Designing an antibody against a BetR domain protein

Our target is a BetR domain protein from Negativicutes, possibly just one domain of it. The site we are looking at spans several helices and the loops between them.

Here is the target: MFNKHKFKASIIAAGMNMEDVANFLGLNTSTLYRKINGSSDFTRIEIKKIQDLLNLDMCKIGEIFFT

And here is the starting antibody Fv: VH: QVQLQQSGPRLVRPSQTLSLTCAISGDSVSSSSAISSWIRQSPSRGLEWLGRTYYSFKWLNDYAVSVKSRITVNPDTSRNQFTLQLNSVTPEDTALYYCARVVKYSSDNEEHYWGQGTLVTVSS VL: QSALTQPASVSGSPGQSITISCTGTSSDIGGYDEVSWYQQHPDKAPKVLLYDVSKRPSGVSSRFSGSKSGNTASLTISGLQAEDQADYHCSSLNDDYVYVFGGGTKLTVL

Antibody residues are marked HC for heavy chain or LC for light chain and numbered sequentially along each chain; unmarked residues are the target's. The structures and effects you will see are a model's predictions, and real binding may differ.

At the start, HC R52, HC Y54 and HC S56 hydrogen-bond to the target backbone around F24 and G26, while HC F57 rests against M16, D20, F24 and L53. The light chain covers the region from L27 to K35 and reaches I45 and E46. This design is the current lead, and we build each mutant on whichever design holds that place.

We begin with HC N61D, and the predicted effect is neutral. Neither side chain keeps up a contact with the target, which may be why the added charge matters little. The current lead stays.

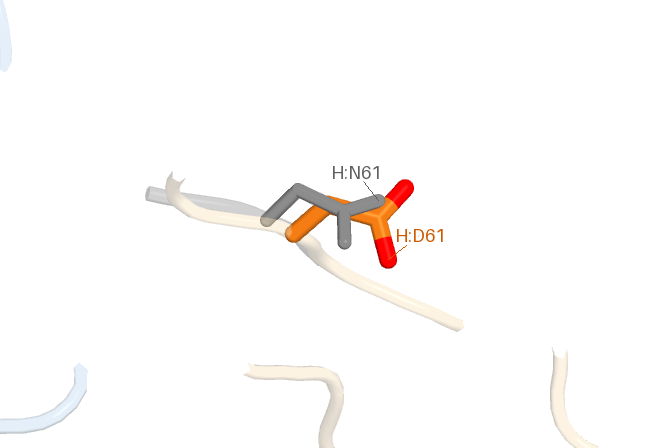
HC N61D, with the old side chain gray and the new one orange; target residues, blue in these close-ups, are too distant to appear here. Dashes in these pictures mark polar contacts in a single prediction; the description keeps to bonds found in a majority of the models.

HC R52H + HC K104T + LC G31N is predicted to diminish binding sharply. In the current lead, HC R52 bonds to the G26 backbone, HC K104 bonds to N28, and LC G31 grazes S40. The mutant cannot be placed reliably on the target, so we drop it without knowing which mutation is responsible.

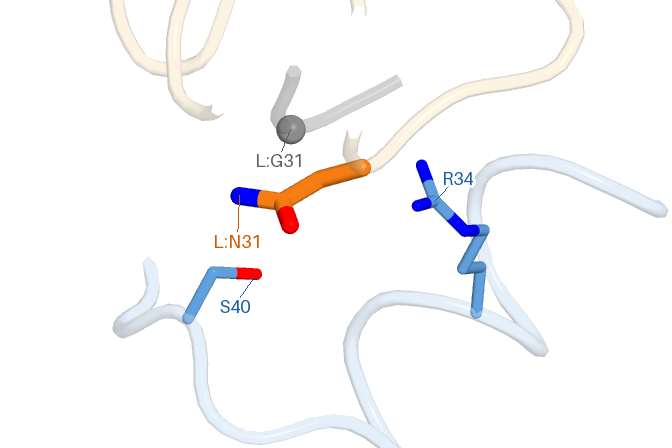
LC G31N near target R34 and S40, with the mutant laid onto the earlier pose.

For HC Y54R, the predicted effect is strongly negative. The tyrosine lies against F24 and G26, bonds to their backbones, and also bonds to K49. With arginine, no dependable binding arrangement emerges. Losing the ring and bringing a positive charge near K49 could both contribute. We keep tyrosine.

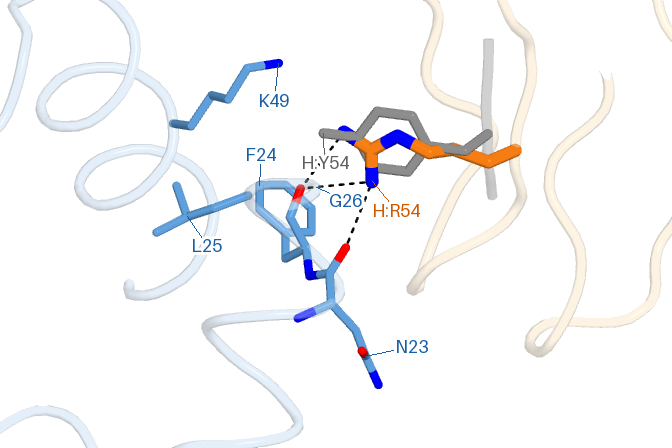
HC Y54R with target F24, G26 and K49.

Now take LC Y97H, which is predicted to boost binding. Like tyrosine, histidine bonds to the L25 backbone and sits against L27, I45 and E46, but it adds a hydrogen bond to E46. A compact ring with two nitrogens plausibly suits this partly greasy, partly acidic patch. Elsewhere, LC D33 gains bonds to S30 and T31, while the bonds from HC K104 to N28 and LC Y32 to E46 disappear. This mutant becomes the current lead.

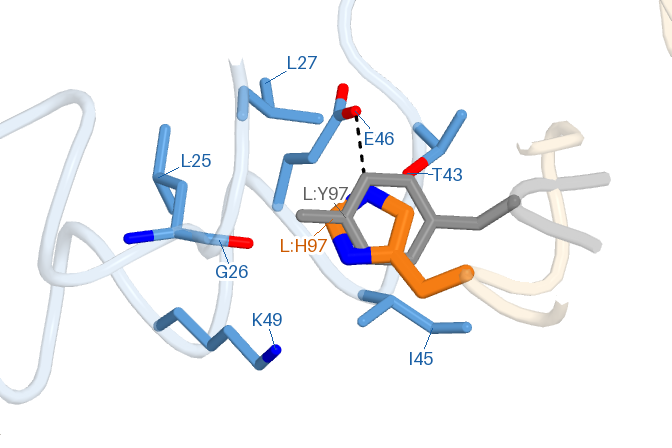
LC Y97H among target L25, L27, I45 and E46.

LC E34S has a negative predicted effect. Glutamate bonds to both T31 and the backbone of N28, whereas serine bonds only to N28. It seems too short to bridge the two, and new bonds from neighboring light-chain residues apparently fail to compensate. Glutamate stays.

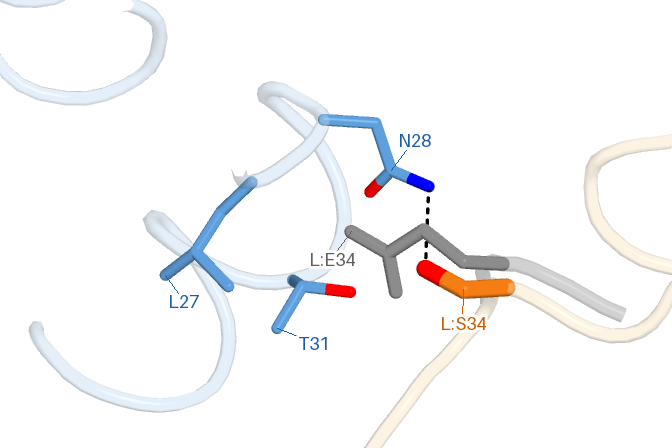
LC E34S beside target L27, N28 and T31.

LC D95N is predicted to diminish binding, so we leave it behind. Both side chains rest on T43, so the direct contact doesn't explain this. However, LC D33 loses its bonds to S30 and T31, which suggests an indirect cost.

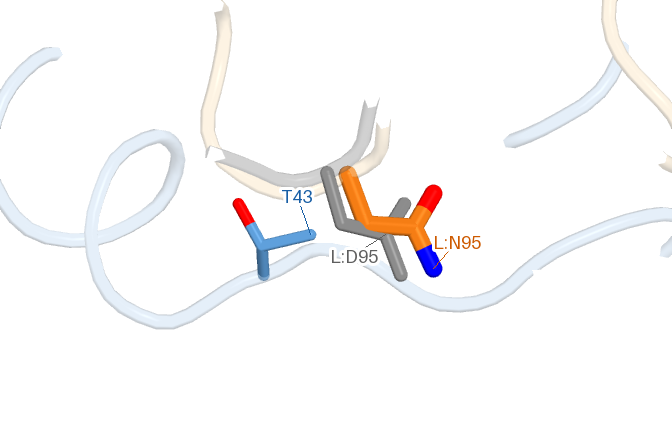
LC D95N next to target T43.

With LC G31Q, predicted binding is essentially unchanged. Glycine only brushes T31, R34 and S40; glutamine settles against S40 and bonds to R34 through its own backbone. Meanwhile LC Y32 loses a bond to K35, perhaps cancelling the gain. We stay with the current lead.

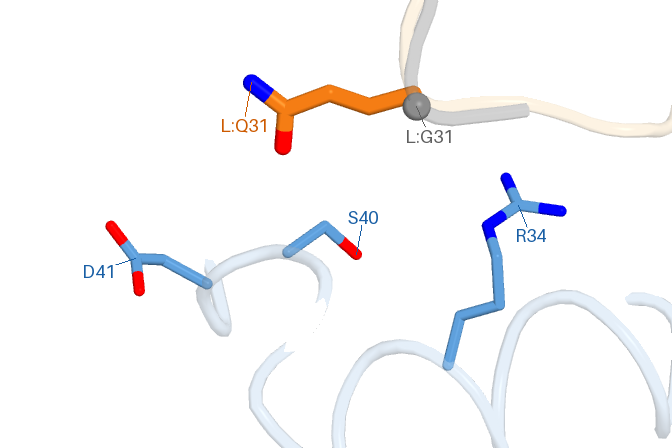
LC G31Q with target R34, S40 and D41.

The predicted effect of HC Y54S + HC S56G + LC Y32A is large and negative. The two heavy-chain positions give up their bonds to the backbone at F24 and G26, with HC S54 bonding to the N23 backbone instead. LC A32 lacks the tyrosine's hold on T31 and K35. The antibody shifts, and HC K58 loses its salt bridge to D52. Shrinking all three side chains probably removes too much support, though we cannot separate their roles. None is kept.

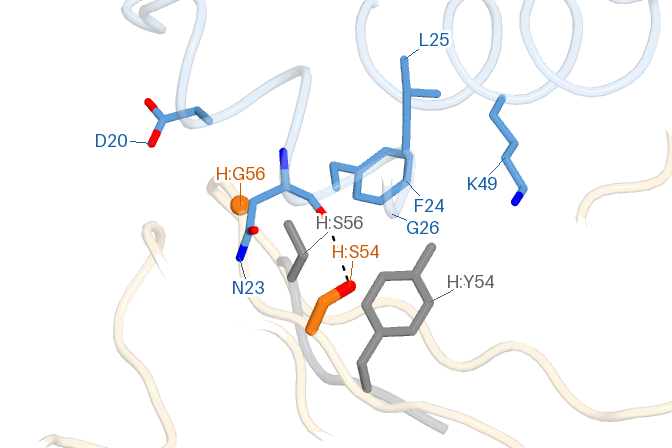
HC Y54S + HC S56G near target N23, F24 and G26.

HC Y54W + HC S56D + HC L60G is predicted to diminish binding greatly, and is set aside. All three original residues engage F24, through its backbone or by packing. The mutant has no trustworthy placement, so added bulk, added charge and lost hydrophobic contact all remain possible causes.

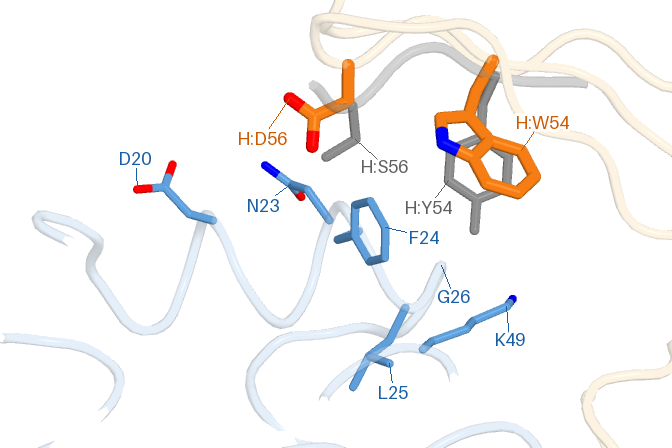
HC Y54W + HC S56D, overlaid on the earlier pose, with target F24, G26 and K49.

Returning to the light chain, LC D95T has a strongly negative predicted effect. Threonine hardly reaches T43, where aspartate makes steady contact. As with asparagine, LC D33 loses its bonds to S30 and T31, so LC D95 may help position the neighboring loop. We retain it.

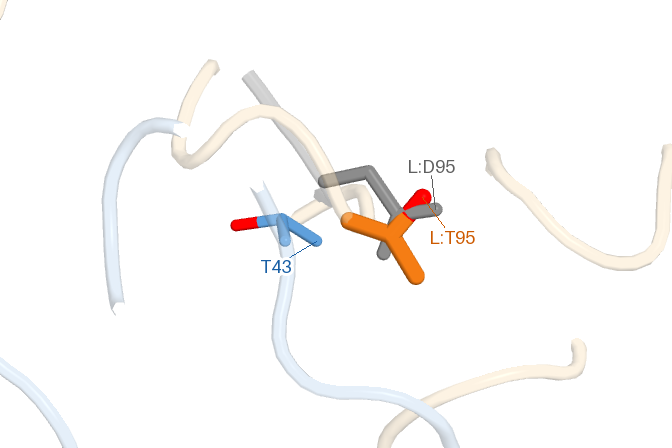
LC D95T beside target T43.

LC D33N is predicted to diminish binding markedly. Aspartate forms a salt bridge with R34, a hydrogen bond to S30 and, from its backbone, another to T31. Asparagine merely leans on R34. Since the two are nearly the same size, the negative charge is probably what matters. Aspartate stays.

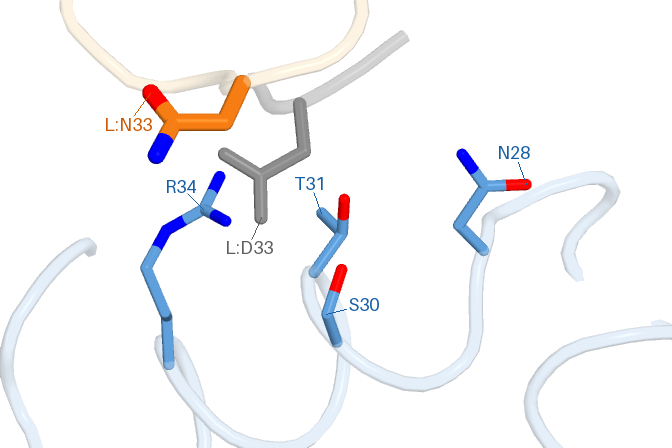
LC D33N with target S30, T31 and R34.

For HC R52L, the predicted effect is heavily negative. Arginine donates a hydrogen bond to the G26 backbone, which a leucine side chain cannot do, and the mutant finds no convincing position on the target. This fits the earlier mutant containing HC R52H and suggests that arginine's long, polar reach is needed. The current lead stands.

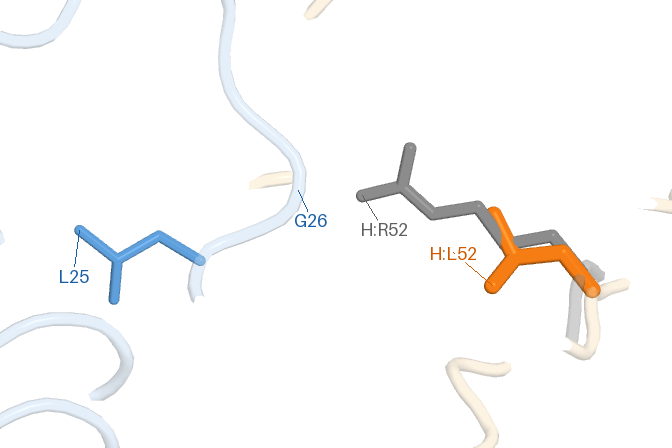
HC R52L, superimposed on the earlier pose, near target L25 and G26.

HC I35S + LC G31D + LC Y99F has a positive predicted effect and becomes the current lead. LC D31 lies against S40, which glycine only skimmed, while the other two positions have no lasting target contact before or after. Another acid near R34 might help, given that glutamine also reached S40 without benefit, but no mutant isolates the cause.

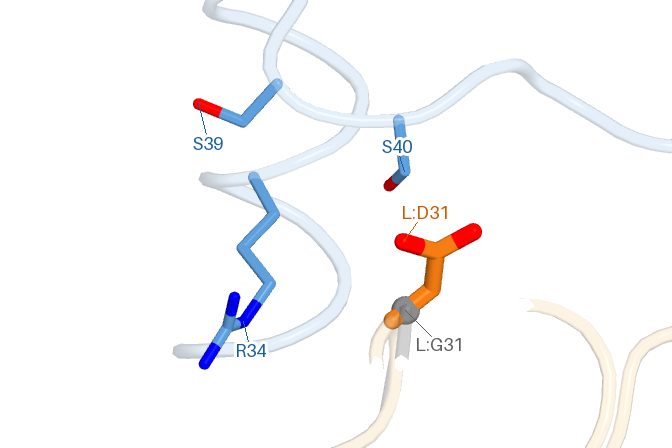
LC G31D near target R34, S39 and S40.

LC V98E is predicted to boost binding, and takes over as the current lead. This position adjoins LC H97 in CDR-L3, yet neither valine nor glutamate consistently touches the target. The contacts leave the gain unexplained.

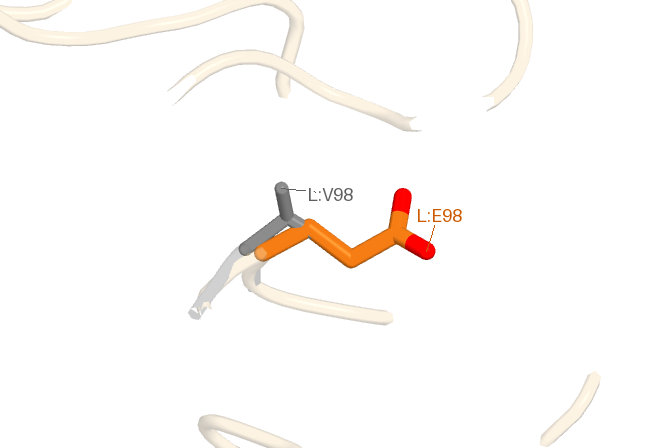
LC V98E, with no target residue near enough to draw.

With LC L93T, the predicted effect is strongly negative. Leucine lightly touches G26 and L27; threonine brushes only L27, which LC E34 now contacts too. Such small changes hardly explain the loss, although leucine may support the loop's shape. We keep leucine.

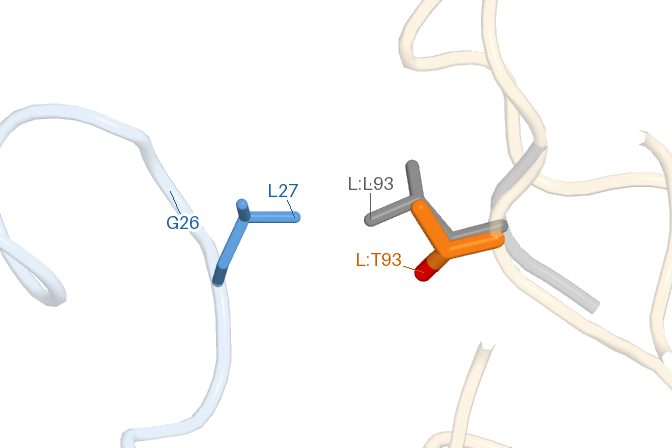
LC L93T beside target G26 and L27.

The best design overall therefore carries HC I35S + LC G31D + LC Y97H + LC V98E + LC Y99F, and is predicted to bind far better than the start, with a confidently modelled interface.

Here is its sequence: VH: QVQLQQSGPRLVRPSQTLSLTCAISGDSVSSSSASSSWIRQSPSRGLEWLGRTYYSFKWLNDYAVSVKSRITVNPDTSRNQFTLQLNSVTPEDTALYYCARVVKYSSDNEEHYWGQGTLVTVSS VL: QSALTQPASVSGSPGQSITISCTGTSSDIGDYDEVSWYQQHPDKAPKVLLYDVSKRPSGVSSRFSGSKSGNTASLTISGLQAEDQADYHCSSLNDDHEFVFGGGTKLTVL

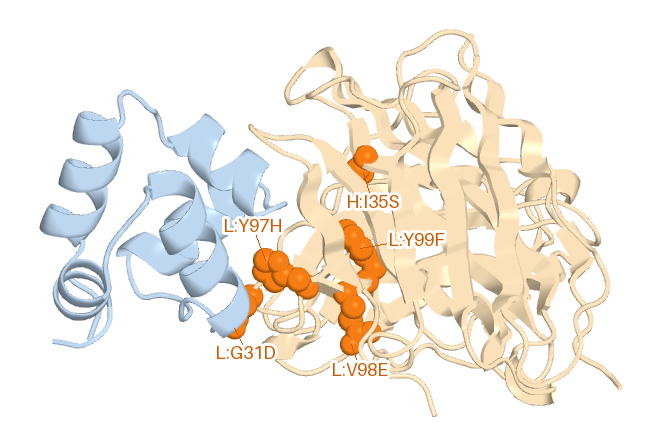
The final complex, with the target pale blue, the antibody pale orange and the mutated side chains as orange spheres.

So what does this target want? On the heavy chain, the predictions favor arginine at HC 52 and tyrosine at HC 54, bonding to the target backbone around F24 and G26 alongside HC S56. HC F57 and HC L60 supply hydrophobic packing on F24, while HC K58 and HC D62 pair with D52 and K49, though none of these supporting residues is tested alone.

On the light chain, they favor aspartate at LC 33 facing R34, glutamate at LC 34 spanning N28 and T31, and histidine at LC 97 between L25 and E46, with LC L93 and LC D95 preserved. They also favor LC V98E and, as a group, HC I35S + LC G31D + LC Y99F. They argue against replacing the acids at LC 33, 34 and 95 with neutral residues, disturbing the heavy chain's hold on the target backbone, or assuming that a residue with little contact is free to change.